# Side-chain swaps in a nanobody against ATP synthase subunit delta

The surface that this nanobody covered was mostly helical, with leucine, isoleucine and valine side chains lying among charged and polar ones. It belonged to the ATP synthase F1 subunit delta from Akkermansiaceae. Every complex was modeled and every outcome predicted from those models, with nothing measured.

The target sequence: MKISKEVQAQARRLMRLCIGADGLMDESIVRQVADKIAADKPRNYLALLTAFTELVRLECAAHTATITSAVPLTEAEQAAIQAKLNARQAGLNYEWQVDSSLIAGLTVKVGDNVTDASVRTRIEQLTKTL

The starting nanobody: QVQLVESGGGLVQAGGSLRLSCAASGYTSSIDFMGWYRQAPGKERELVAGILSIIDLTYYADSVKGRFTISRDNAKNTVYLQMNSLKPEDTAVYYCAAISVSGGRYDYWGQGTQVTVSS

Predicted starting complex, target first:
């Protein structure tokens, strides 16, 4: 479905109104906005819902930290990582993943930002220096 | 620049009613939200009710649904909050807010009006 510039701008304006003073998306407002559009079915409402839903998805992803480690982390290790990340960014949701191909360390992804402390990445960095 | 003038706060017994009003003035052709927040001592400010004009949505927090009604006088850029069946937990400073998002996000706040509900 091709989404017009006008519909995209309308979706962006609605999304901005869903962000509270703390910079976090308010789920109750998002739900009521989506319900209102679906109920009223204004002109181009399918395109508007599509655009708005994608913006909501992107906002959720921007506040999701995905932690990938070589072995499962203990609850204490998870709590320590959460404490460090919460100090940098409020409102994070956490997903924990295991990737045994990592030699050691862990990868932290928040939205599009990736911090890689794995030994594999350090070897690649040294190779590029040469 | 938007200016907000609030009125209607006061002291009322539990079960009673109050009506808050908030008039916006200034050149505000792009107000996209008008509504009410409240803040009780020691608590964070919370959104109570509002009107999102882009899609004509009336929003209510779950704690006030069925008891509070927000309405707008379109000719005067004024919103009203009719508060019925008031409870002691509704005691707070009520702030009118207006938000414009057409050129970035700009939040405008009134000075607040005290609502006190005695048991």
């Amino acid at each position: 479905m091709k989404i017009s510039k006008e519909v995209q701008a309308q979706a962006r304006r609605l999304m901005r109104l869903c962000i509270g003073a703390d910079g976090l998306m308010d789920e109750s407002i998002v739900r009521q906005v989506a319900d209102k559009i679906a109920a009223d079915k204004p002109r181009n409402y399918l395109a508007l819902l599509t655009a708005f839903t994608e913006l909501v998805r992107l906002e959720c992803a921007a506040h999701t930290a995905t932690i990938t480690s070589a072995v499962p982390l203990t609850e204490a290790e998870q709590a320590a990582i959460q404490a460090k990340l919460n100090a940098r960014q409020a409102g994070l949701n956490y997903e924990w993943q295991v990737d045994s191909s990592l030699i050691a360390g862990l990868t932290v992804k928040v939205g599009d930002n990736v911090t890689d402390a794995s030994v594999r990445t350090r070897i690649e960095q040294l190779t590029k220096t040469l | 620049q938007v200016q907000l003038v609030e009125s209607g706060g006061g002291l009322v017994q539990a079960g009673g009613s109050l009506r808050l009003s908030c008039a916006a003035s200034g050149y505000t052709s792009s107000i996209d939200f008008m509504g009410w927040y409240r803040q009780a001592p020691g608590k964070e400010r919370e959104l109570v009710a509002g009107i999102l004009s882009i899609i004509d949505l009336t929003y209510y927090a779950d704690s006030v649904k069925g008891r509070f009604t927000i309405s707008r006088d379109n000719a005067k850029n004024t919103v009203y909050l009719q508060m019925n069946s008031l409870k002691p937990e509704d005691t707070a400073v009520y702030y009118c807010a207006a938000i414009s998002v057409s050129g970035g996000r700009y939040d405008y706040w009134g000075q607040g009006t005290q609502v006190t509900v005695s048991s």

Numbering ran sequentially along each chain, without an antibody scheme. The binder's CDR2 loop lay across target L14, L17, I29 and V33, while CDR3 met the stretch from target R13 to I19. At each step, a script swapped residues in the parent sequence, meaning the best binder so far.

1. The S100→R variant's affinity was estimated to be higher than that of the starting nanobody, and it became the parent sequence. Neither serine nor arginine at this CDR3 position touched the target consistently, so the contacts left the gain unexplained.

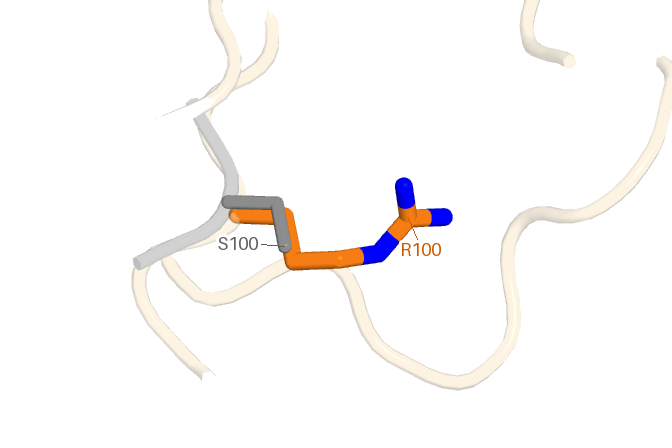
S100→R, with the old side chain gray and the new one orange; target residues, blue in close-ups, were too distant to draw here. Each close-up shows one of several predicted models, with close polar atoms joined by dashes; the text counts only contacts that most of the models share.

2. With the swap I99→P in CDR3, the binder was expected to bind far less strongly, so I99 stayed. Isoleucine had rested against target L17, whereas the proline variant could not be placed reliably. Proline may have removed that hydrophobic contact or distorted the loop's backbone.

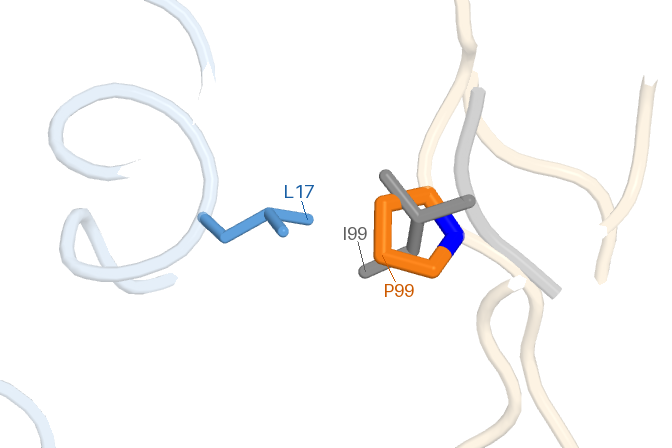
I99→P laid onto the earlier pose, beside target L17.

3. The G104→Y variant was predicted to be the weaker binder and was set aside. This CDR3 glycine had grazed target R16. Tyrosine found no lasting contact, and binder V101 lost its backbone hydrogen bond to R16, suggesting that the bulkier, less flexible residue had shifted the loop.

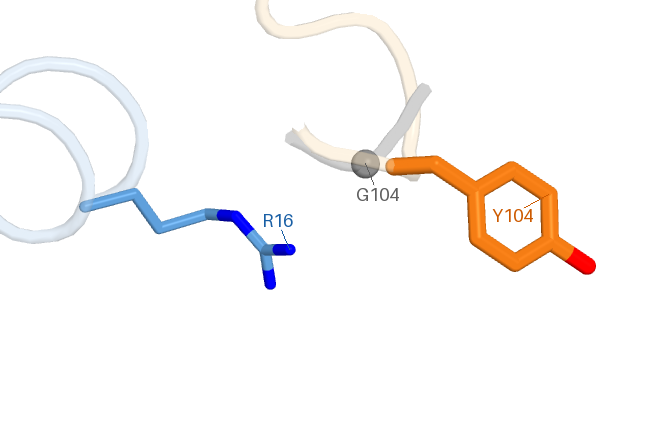
G104→Y with target R16.

4. Carrying Y59→F in CDR2, the modeled complex appeared far less stable, and tyrosine was retained. Y59 had packed against target S28, I29 and Q32 and hydrogen-bonded to S28. Phenylalanine lacked only the hydroxyl, yet gave no dependable pose, which pointed to that hydrogen bond as an anchor.

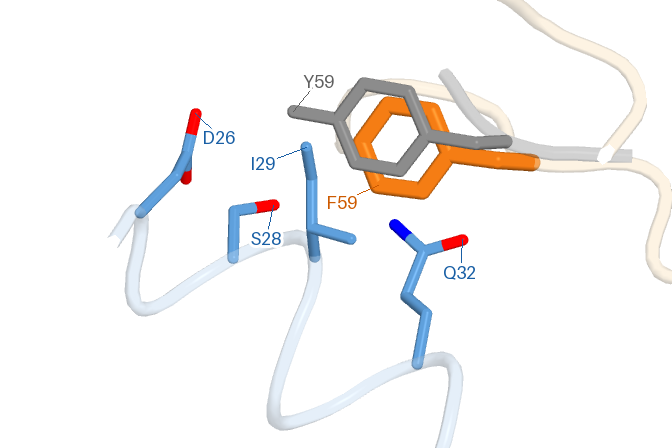
Y59→F with target D26, S28, I29 and Q32.

5. The I55→L variant was dropped, with binding predicted to be worse. In CDR2, isoleucine had touched target L14, V33, K36 and I37, but leucine missed V33. Binder I54 also lost target L17, and binder L57 lost target Q32. Moving the side chain's branch apparently disturbed the neighbors' fit too.

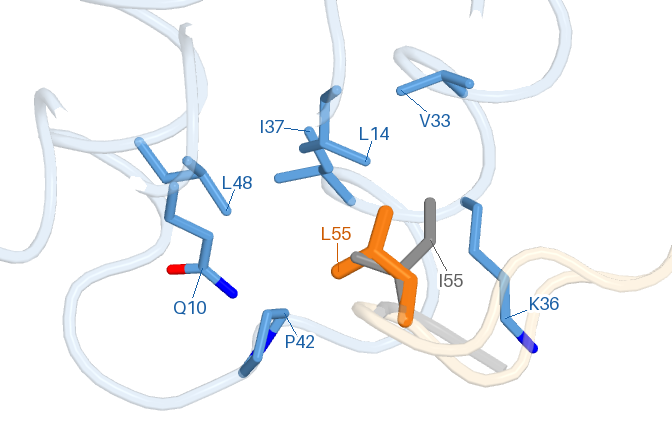
I55→L among target residues including L14, V33, K36 and I37.

6. For F33→H in CDR1, affinity was estimated to be far below that of the parent sequence, which stood. Phenylalanine had only brushed target L17, yet histidine left the binding position uncertain. So slight a contact explained little; perhaps the hydrophobic ring had supported the binder's own loops.

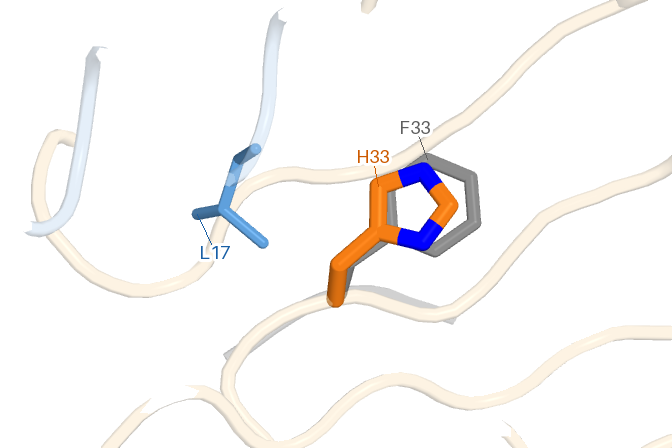
F33→H with target L17.

7. Given both I54→E in CDR2 and R105→E in CDR3, the binder was expected to hold far less strongly, and neither swap was kept. I54 had lain against target Q10, R13, L14 and L17, while R105 had hydrogen-bonded to the backbone of target R16 and I19. No convincing pose remained. Glutamate seemed ill suited to either hydrophobic packing or hydrogen-bond donation, but the two effects could not be separated.

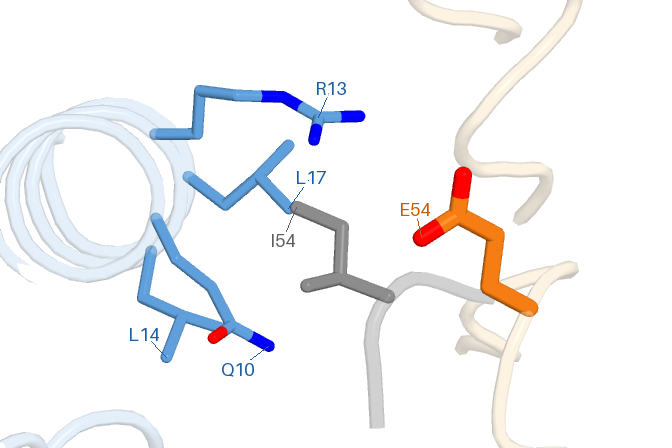
I54→E laid onto the earlier pose, with target Q10, R13, L14 and L17.

8. A variant with L57→V in CDR2 and G104→V in CDR3 was built from the parent sequence. It was predicted to be much the weaker binder and was discarded. L57 had reached target Q32, V33 and K36, and G104 had skimmed target R16, but the variant's placement was unreliable. Shorter reach at 57, a stiffer backbone at 104, or both could have been responsible.

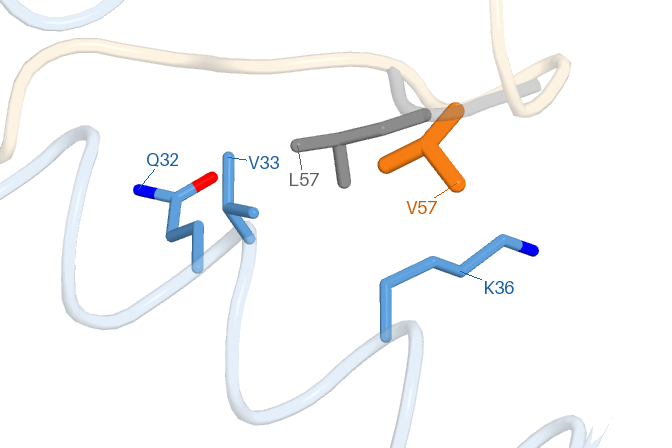
L57→V laid onto the earlier pose, with target Q32, V33 and K36.

9. Carrying T58→K in CDR2 and V101→L in CDR3, the modeled complex appeared more stable, and both swaps entered the parent sequence. Lysine, like threonine, hardly met target Q32. Leucine kept valine's packing against target R13, R16 and L17 but lost the backbone hydrogen bond to R16, while binder I55 lost target I37. The larger leucine may have filled its site better, though the contacts showed no clear gain and neither swap could be credited alone.

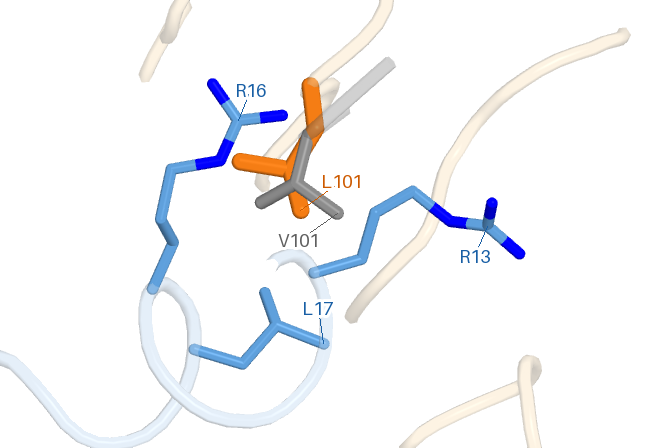
V101→L with target R13, R16 and L17.

10. The D56→S variant was dropped, with binding computed to be far worse. This CDR2 aspartate had made only glancing contact with target K36, yet serine yielded no trustworthy pose. Attraction to the lysine or support for the loop's shape may have mattered; the contacts did not settle it.

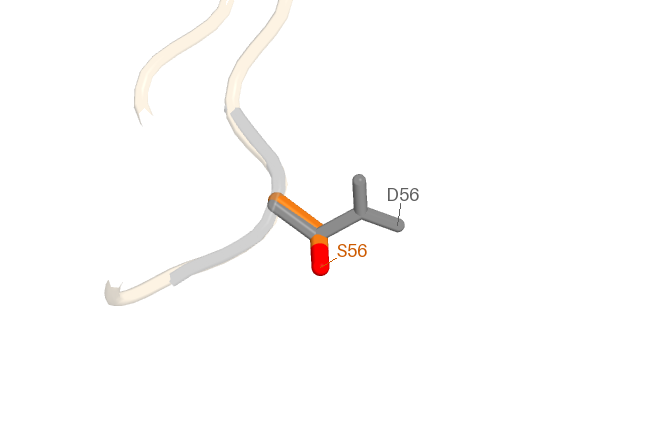
D56→S, with no target residue near enough to draw.

11. The R105→L variant's affinity was estimated to be far lower than that of the parent sequence, so arginine remained. Leucine's side chain could not replace the hydrogen bonds from CDR3 to the backbone of target R16 and I19, and the binder had no well-defined placement. Those bonds probably secured this edge of the interface.

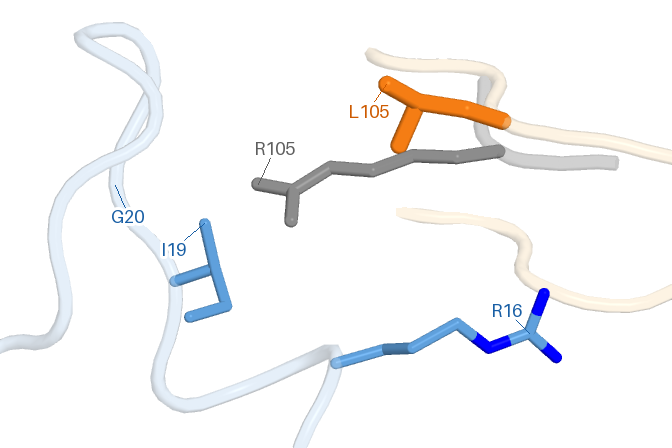
R105→L laid onto the earlier pose, with target R16, I19 and G20.

12. With L52→I in CDR2, the binder was expected to bind more strongly, and this became the parent sequence. Both side chains leaned on target L17. Nearby, however, binder I55 regained target I37, and binder D56 gained a backbone hydrogen bond to target K36. Branching closer to the backbone may have seated the loop better.

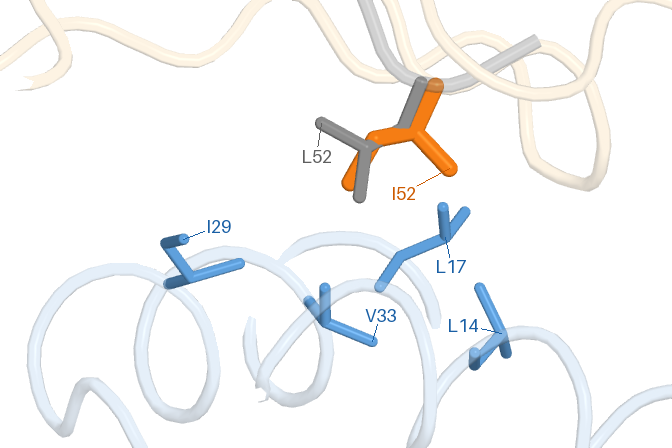
L52→I with target L14, L17, I29 and V33.

13. The D32→Y variant, built from that parent sequence, was predicted to be the weaker binder by far and was rejected. By then, this CDR1 aspartate had a salt bridge to target R13 as well as its contact with L17. Tyrosine produced no credible pose, plausibly because it removed the charge pairing and added bulk.

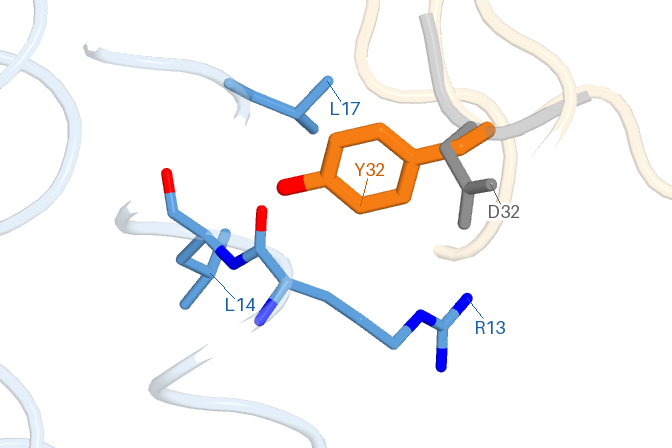
D32→Y laid onto the earlier pose, with target R13, L14 and L17.

14. Carrying D32→I in CDR1 and R105→Y in CDR3, the modeled complex appeared far less stable, and both swaps were left behind. The original residues had supplied the salt bridge to target R13 and the bonds to the backbone of R16 and I19. Without them the pose was uncertain, and either loss might have been enough.

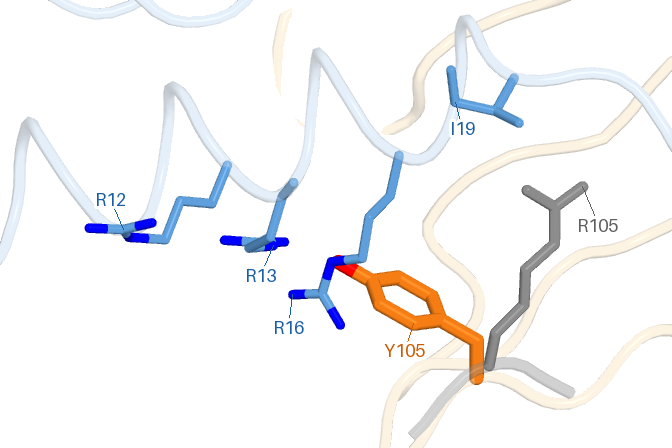
R105→Y laid onto the earlier pose, with target R12, R13, R16 and I19.

15. The I55→M variant was dropped, with binding predicted to be far worse. Methionine kept target K36 and I37 and reached P42, but gave up L14 and V33. Elsewhere in CDR2, D56 lost its hydrogen bond to target K36, and L57 lost target Q32. As with leucine, hydrophobicity without isoleucine's shape seemed insufficient.

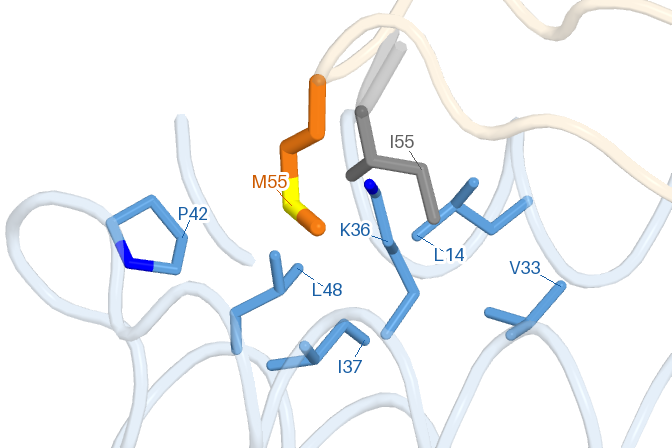
I55→M with target L14, V33, K36, I37, P42 and L48.

16. The I54→L variant's affinity was estimated to be close to that of the parent sequence, which was retained. At this point the CDR2 isoleucine touched target R13 and L14, whereas leucine touched Q10 and L14. Trading one neighbor for another on the same helix apparently made little difference.

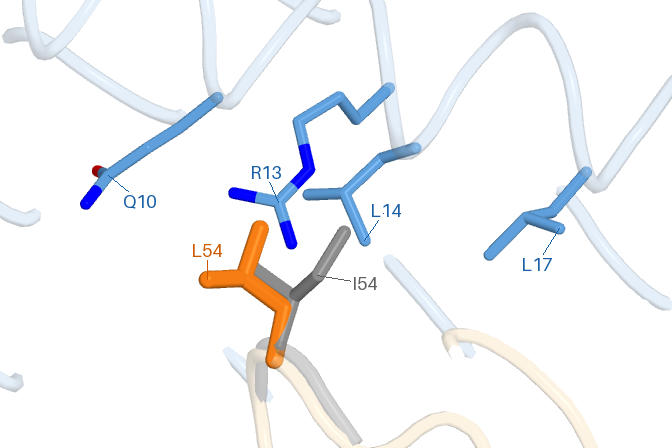
I54→L with target Q10, R13, L14 and L17.

The best design overall came from step 12 and combined L52→I, T58→K, S100→R and V101→L. It was predicted to bind far better than the starting nanobody, although confidence in its modeled interface was only moderate.

The final sequence: QVQLVESGGGLVQAGGSLRLSCAASGYTSSIDFMGWYRQAPGKERELVAGIISIIDLKYYADSVKGRFTISRDNAKNTVYLQMNSLKPEDTAVYYCAAIRLSGGRYDYWGQGTQVTVSS

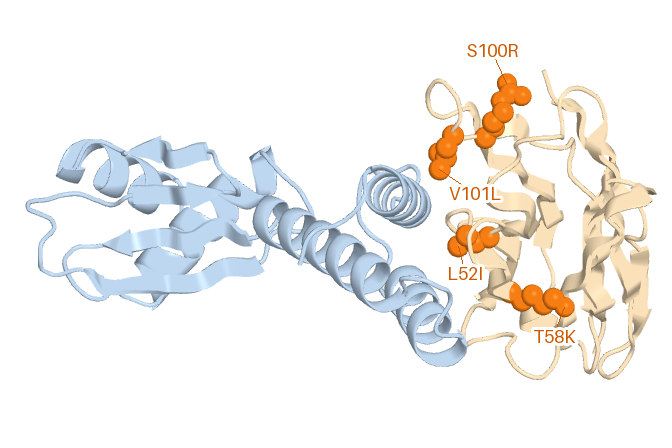
The final complex, with the target pale blue, the binder pale orange and side chains that differed from the start as orange spheres.

So what did this target want? The predictions favored closely fitted aliphatic side chains: binder I52, I99 and L101 around target L17, and binder I55 and L57 against target V33 and K36. Position 55 preferred isoleucine to both alternatives tried, while 54 also accepted leucine. Around that center, they favored specific polar partners: an acidic D32 for target R13, the Y59 hydroxyl for target S28, and R105 donating hydrogen bonds to the target backbone.

They argued against removing those polar groups, putting proline at binder position 99 or placing tyrosine at 104. They also favored leaving binder F33 and D56 in place, even though both scarcely met the target.